Target, a bifunctional adenosylcobinamide kinase/adenosylcobinamide-phosphate guanylyltransferase from Bacillaceae: MHFITGGAFNGKRQWVKETYLHESQREYVWACAYDGDSLSCDDSSQDIMILEGMEHWMKQCAGNYGAVLSSIEHWLEWERNKEGRLLLIIGTDISKGIVPVDEEDRTWRDETGRLYQYMVKKSEKAYVLWFGIAKLLKGREKE

Starting binder, a nanobody: DVQLVESGGGLVQPGGSLRLSCAASESILRRYGMAWYRQGPGEQRELVAVIFTSGKIDYADSVKGRFTISRDNAKNMVYLLMSNLRPEDTAVYYCNRFLAAPWGQGTQVTVSS

Predicted starting complex, target first:
Amino acid sequence: MHFITGGAFNGKRQWVKETYLHESQREYVWACAYDGDSLSCDDSSQDIMILEGMEHWMKQCAGNYGAVLSSIEHWLEWERNKEGRLLLIIGTDISKGIVPVDEEDRTWRDETGRLYQYMVKKSEKAYVLWFGIAKLLKGREKE
Amino acid sequence: DVQLVESGGGLVQPGGSLRLSCAASESILRRYGMAWYRQGPGEQRELVAVIFTSGKIDYADSVKGRFTISRDNAKNMVYLLMSNLRPEDTAVYYCNRFLAAPWGQGTQVTVSS
């Protein structure tokens, strides 16, 4: 699994398209939380699964953040079950700036941060994007 | 054109039981994790339970041990069995694909003496 993070509007979507999908002939599915797509969908037709907007799906799970973790564990198992599968997870870093006053927003921020730590731990590669520039935080670039 | 139809809501006494039903298409039930949500008066919508296509189930802490989510693929139904109901369970209950939009009309559950 490759995890891609960084602040809002740092070019994460475009960088993923150029890095993984440009000139690729592999079948892919792109689920976008911002478009109302389900985090849980049919996994039988694709070699690449892209999950965009993890912080947004986390916000929708107020009171049951463990359900997001369960879904991520399903996708990790999906990736392992067949050679040539790749899971790409995109999440906006929401840990920076002023701490929210609303307790729900603080909990959402904290639980999203815990999820991101888990995803980095499970990732083969992790990237942070700043102004369209990707920095590798974990893994090896040569392959 | 894919519609999820919730039913089975009503007025029930504290400690009572109720079963909510969600009619969905075969293609949805085969492809997606299914979830129940609720929204109390003046509150934000919260995830109550989810059943994944693998059969794995997760519950909100507030309903663990009292609520049971299930699915019947032969009948194209998802259920929420609610037991030992409390006044704080009063809400509009919604069925949807896990973490998807848009939302249906829901079914009202009122727990009151």
């Amino acid at each position: 699994m490759h995890f891609i993070t960084g602040g809002a509007f740092n070019g994460k979507r475009q960088w993923v398209k150029e890095t993984y999908l440009h000139e690729s002939q592999r079948e892919y599915v792109w689920a976008c939380a911002y478009d109302g797509d389900s985090l849980s969908c049919d996994d039988s037709s694709q070699d690449i699964m892209i999950l965009e907007g993890m912080e947004h799906w986390m916000k929708q799970c107020a009171g049951n953040y463990g359900a997001v973790l369960s879904s991520i564990e399903h996708w990790l198992e999906w990736e392992r079950n067949k050679e040539g599968r790749l899971l790409l997870i995109i999440g906006t870093d929401i840990s920076k700036g002023i701490v929210p006053v609303d307790e729900e927003d603080r909990t959402w921020r904290d639980e999203t941060g815990r999820l991101y730590q888990y995803m980095v731990k499970k990732s083969e590669k992790a990237y942070v994007l700043w102004f369209g520039i990707a920095k590798l935080l974990k893994g090896r670039e040569k392959e | 054109d894919v519609q999820l139809v919730e039913s089975g809501g009503g007025l029930v006494q504290p400690g009572g039981s109720l079963r909510l039903s969600c009619a969905a298409s075969e293609s949805i039930l085969r492809r997606y994790g299914m979830a129940w949500y609720r929204q109390g008066p003046g509150e934000q919508r919260e995830l109550v339970a989810v059943i994944f296509t693998s059969g794995k189930i997760d519950y909100a802490d507030s309903v663990k041990g009292r609520f049971t989510i299930s699915r019947d693929n032969a009948k194209n139904m998802v259920y929420l069995l609610m037991s030992n109901l409390r006044p704080e369970d009063t809400a509009v209950y919604y069925c949807n694909r896990f973490l998807a939009a848009p939302w249906g009309q829901g079914t009202q559950v009122t727990v009151s003496s």

The site comprised a target loop running from G36 to D42 and a neighbouring, largely helical stretch from W57 to E77. The binder's CDR1 and CDR3 lay along the loop, CDR3 also reached W57, Q60 and C61, and CDR2 faced A67, S70 and S71. Residues are numbered sequentially along each chain, not by an antibody scheme.

All structures and binding effects described here were inferred by computation, not observed. Each candidate was compared with its parent, the best design up to that point.

## Candidate 1: S54N/D58Y/A101T

In the S54N/D58Y/A101T variant, predicted recognition of the target improved over the starting design. In CDR2, D58 had touched target A67 and hydrogen-bonded to S70; Y58 instead bonded to N64 and lay against N64, G66 and A67. N54 grazed target H74, where S54 had made no steady contact, and T101 in CDR3 kept the backbone hydrogen bond to G36. Some contacts elsewhere lapsed, including binder K56's bond to S70.

The broad tyrosine ring plausibly helped, but this comparison could not apportion credit. All three changes were carried forward.

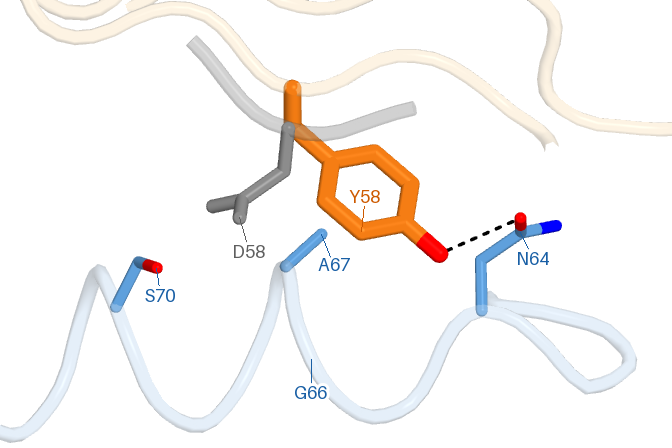
D58Y beside target N64, G66, A67 and S70, with the old side chain gray, the new one orange and target residues blue. Only one of the repeated predictions is pictured each time, with dashes for its possible hydrogen bonds; the discussion ignores those that don't recur across predictions.

## Candidate 2: L99F

Modeling suggested that, upon L99F, the binder lost much of its affinity. L99 in CDR3 had nestled among target L39, W57, Q60 and C61, whereas the variant could not be placed reliably. Phenylalanine is also hydrophobic, so its larger, rigid ring was the likely problem. L99 stayed.

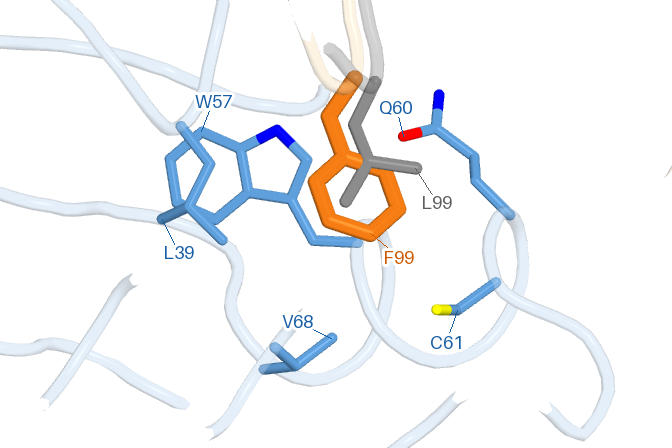
L99F with target L39, W57, Q60 and C61.

## Candidate 3: F52L

The binder bearing F52L was predicted to underperform the parent. F52 in CDR2 had rested on target S40 and S70, while leucine only brushed these and S71. Binder Y58 also lost its bond to N64, and a new salt bridge from binder R31 to D42 did not compensate. A flat ring probably covered these small serines better, and F52 was kept.

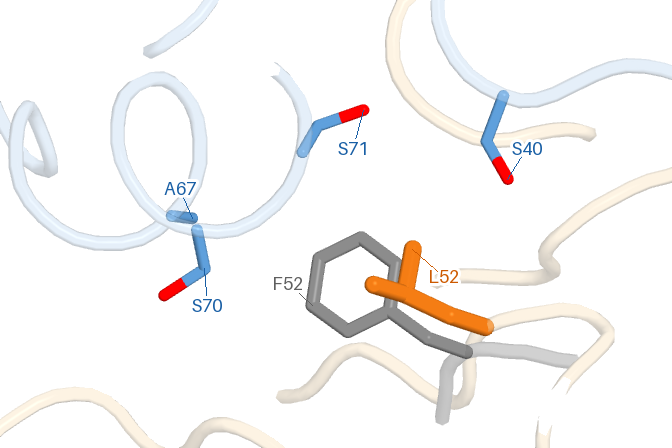
F52L with target S40, S70 and S71.

## Candidate 4: T101E

T101E was predicted to be affinity-reducing and was dropped. Glutamate kept the backbone bond to target G36, pressed against that residue and added a hydrogen bond to Q60, so the contacts did not explain the loss. One possibility is that a negative charge was unwelcome near target D35 and D37.

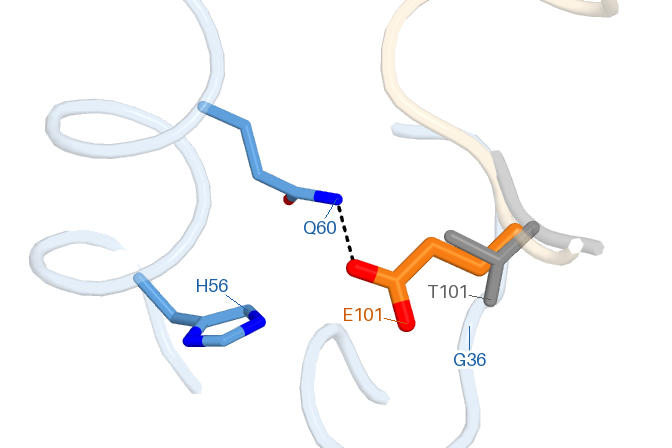
T101E with target G36, H56 and Q60.

## Candidate 5: R31H/G33D/L99H

With R31H/G33D/L99H, computed recognition was far poorer than in the parent. R31 and G33 in CDR1 had bonded through their backbones to target D42 and S40, and L99 had filled the patch around W57. No dependable bound structure emerged. A polar ring at 99 or a charge at 33 could have been costly, but neither was isolated. The set was discarded.

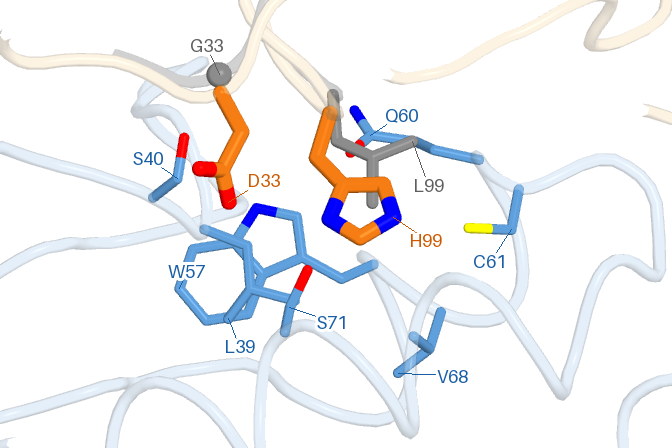
L99H and G33D with target L39, S40, W57, Q60, C61 and S71.

## Candidate 6: A100L

Upon A100L, modeled affinity fell sharply. A100 in CDR3 had sat against target S38, and leucine reached D37 as well. However, the flanking backbone bonds, from binder F98 to L39 and from T101 to G36, disappeared. The extra bulk apparently pushed CDR3 off the target loop, so alanine remained.

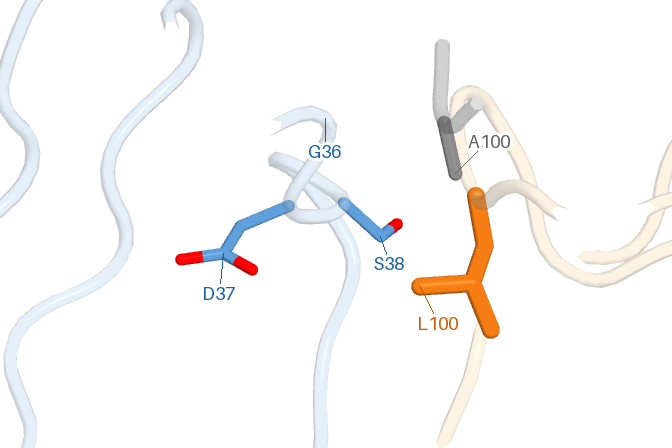
A100L with target G36, D37 and S38.

## Candidate 7: R31G

The binder bearing R31G was predicted to perform like the parent. Glycine made the same backbone hydrogen bond to target D42 as arginine had. Since that bond needs no side chain, the positive charge seemed to contribute little, despite the acid nearby. The parent stood.

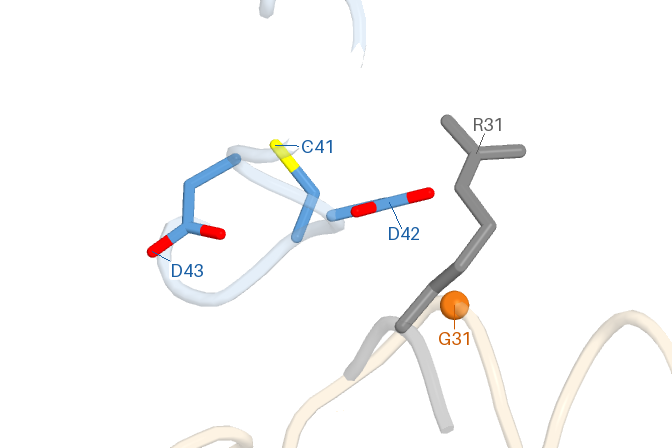
R31G with target C41, D42 and D43.

## Candidate 8: Y32F

Y32F was computed to be affinity-enhancing and was carried forward. This CDR1 ring lay on target S38 and C41 with or without its hydroxyl, and binder F98 regained contact with C61. The hydroxyl had shown no hydrogen bond to the target, so removing it may have spared the cost of stripping water from an unpartnered polar group.

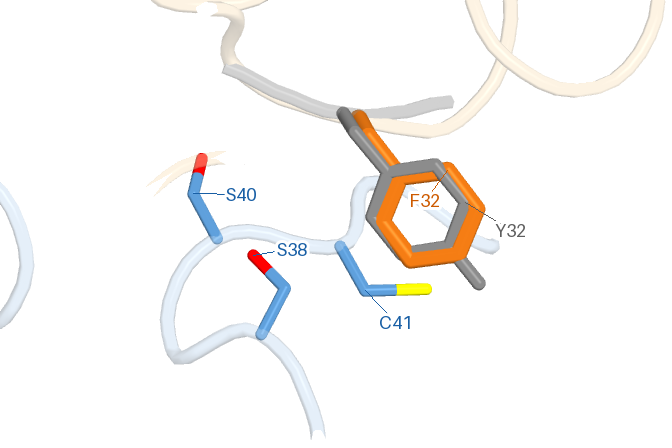
Y32F with target S38, S40 and C41.

## Candidate 9: Y58N

In the Y58N variant, predicted recognition was poorer than in the parent. Asparagine still hydrogen-bonded to target N64 and touched A67, but lost the close fit against N64 and G66. The bond alone seemed unable to replace the ring's surface, and Y58 was retained.

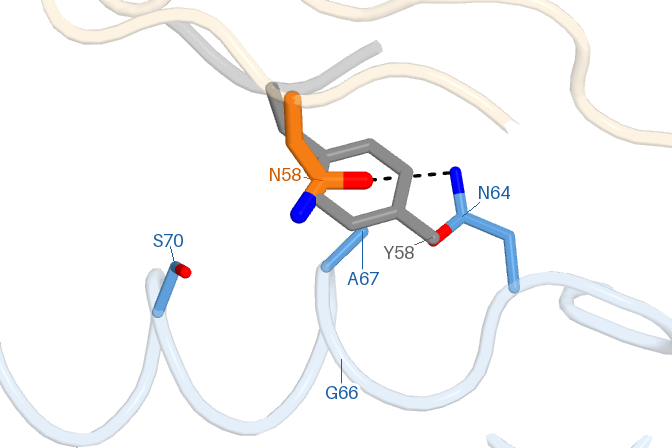
Y58N with target N64, G66 and A67.

## Candidate 10: A100D

Modeling indicated a large loss of affinity upon A100D. Aspartate still touched target S38, but the backbone bonds from F98 to L39 and T101 to G36 vanished, as they had with leucine. A new bond from binder N54 to E77 did not rescue it. Similar damage from hydrophobic and charged residues pointed to size as the shared cause. A100 stayed.

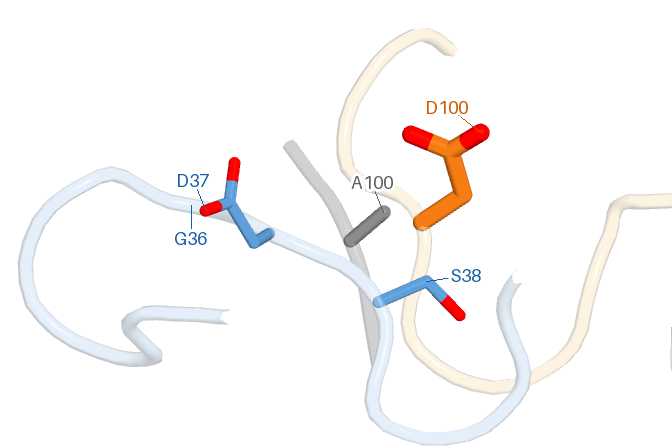
A100D with target G36, D37 and S38.

## Candidate 11: R31L/F32W/Y58L

The binder bearing R31L/F32W/Y58L fell short of the parent in predicted binding. L31 kept the backbone bond to target D42 and added packing there, while framework Q44 bonded to target E104. However, W32 held C41 without S38, and L58 touched only A67, giving up N64 and G66. Either loss could have mattered, and none of the changes was adopted.

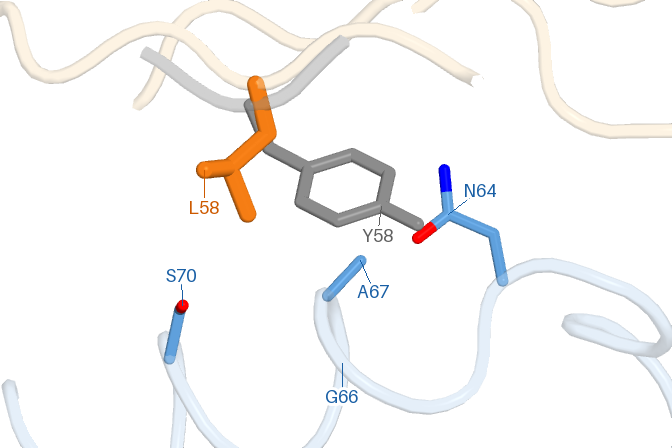
Y58L with target N64, G66 and A67.

## Candidate 12: F98L

F98L was predicted to be strongly affinity-reducing. F98 in CDR3 had spanned target L39, S40, C61 and A67, linking the loop to the helical stretch. Leucine preserved the backbone bonds to S38 and L39 but packed only against S40. The ring's reach appeared essential, and F98 was kept.

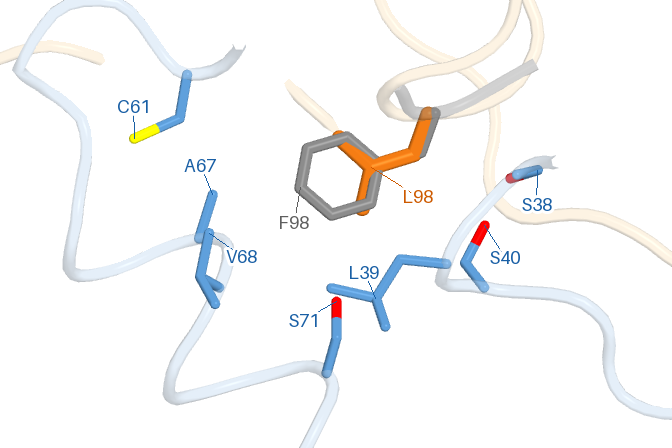
F98L with target L39, S40, C61 and A67.

## Candidate 13: Y58L

With Y58L alone, modeled recognition was poorer than in the parent. Leucine again touched only target A67, losing G66 and the bond and packing at N64, and binder F52 slipped off S70. This change could thus account for at least part of candidate 11's decline. Tyrosine stayed, probably favored for combining a broad face with a hydrogen-bonding tip.

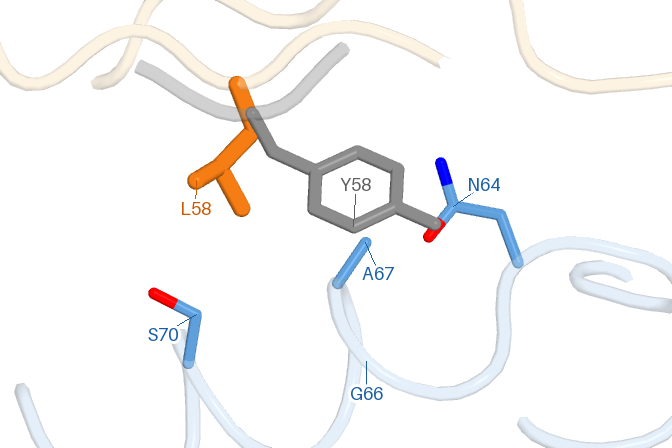
Y58L with target N64, G66, A67 and S70.

## Candidate 14: G33Y

Modeling suggested that, upon G33Y, the binder gained affinity. Glycine had offered only backbone bonding to target S40. Tyrosine kept part of this, lay against S40, C41, S71 and H74, and hydrogen-bonded to H74 and the C41 backbone.

Nearby, binder F32 shifted from C41 to S40, T53 bonded to the C41 backbone, and R31 lost its bond to D42. In CDR3, F98 left S40 and the L99 backbone bonded to Q60. The ring seemed to fill vacant space between loop and helix, and this design became the parent.

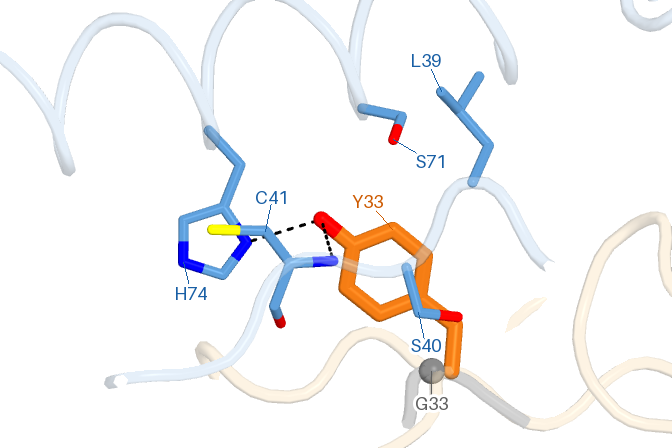
G33Y with target S40, C41, S71 and H74.

## Candidate 15: Y33Q

The binder bearing Y33Q was predicted to underperform the parent by a wide margin. Glutamine held on to target S40 and hydrogen-bonded to S71, but lost C41 and H74. Binder T53, N54 and F98 also lost contacts with C41, H74 and L39, respectively. A flexible amide apparently could not brace the region as the ring had, so Y33 remained.

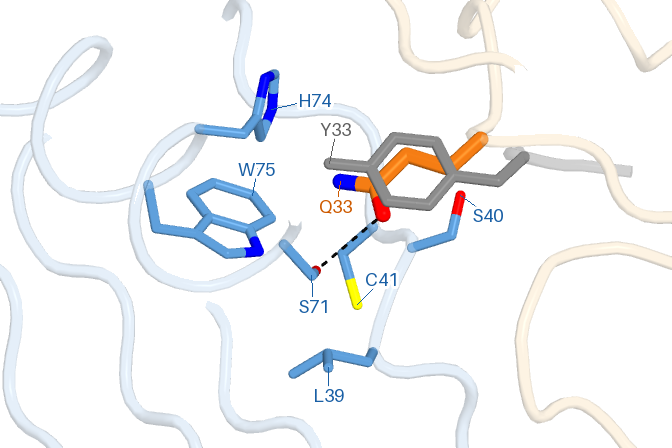
Y33Q with target S40, C41, S71 and H74.

## The resulting design

The best design was candidate 14, carrying Y32F/G33Y/S54N/D58Y/A101T. Its predicted binding was far better than that of the starting nanobody, and its interface was modeled with confidence.

Final sequence: DVQLVESGGGLVQPGGSLRLSCAASESILRRFYMAWYRQGPGEQRELVAVIFTNGKIYYADSVKGRFTISRDNAKNMVYLLMSNLRPEDTAVYYCNRFLATPWGQGTQVTVSS

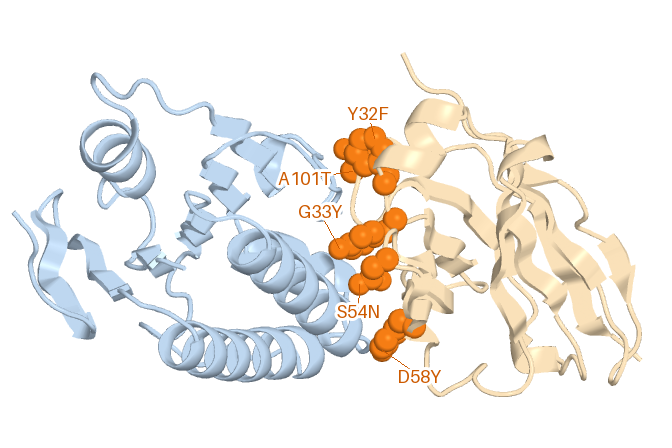
The whole final complex, with the target pale blue, the binder pale orange and side chains that differ from the start as orange spheres.

## What this target wants from a binder

The predictions favored aromatic rings at most key binder positions. Tyrosine suited 33, between target C41 and H74, and 58, over N64, G66 and A67, where it could both pack and hydrogen-bond. Phenylalanine suited 32 against S38 and S40, 52 against S70 and S71, and 98 across L39, C61 and A67.

Elsewhere in CDR3, the models favored a close fit: leucine at 99 beside target W57, a small alanine at 100 against S38, and threonine over glutamate at 101, whose backbone bonded to G36. Position 31 tolerated losing its side chain.

The predictions argued against enlarging 99 or 100 and against trading the rings for leucine or an amide. An added contact was no guarantee of improvement, especially when it came at the expense of CDR3's backbone bonds to the target loop.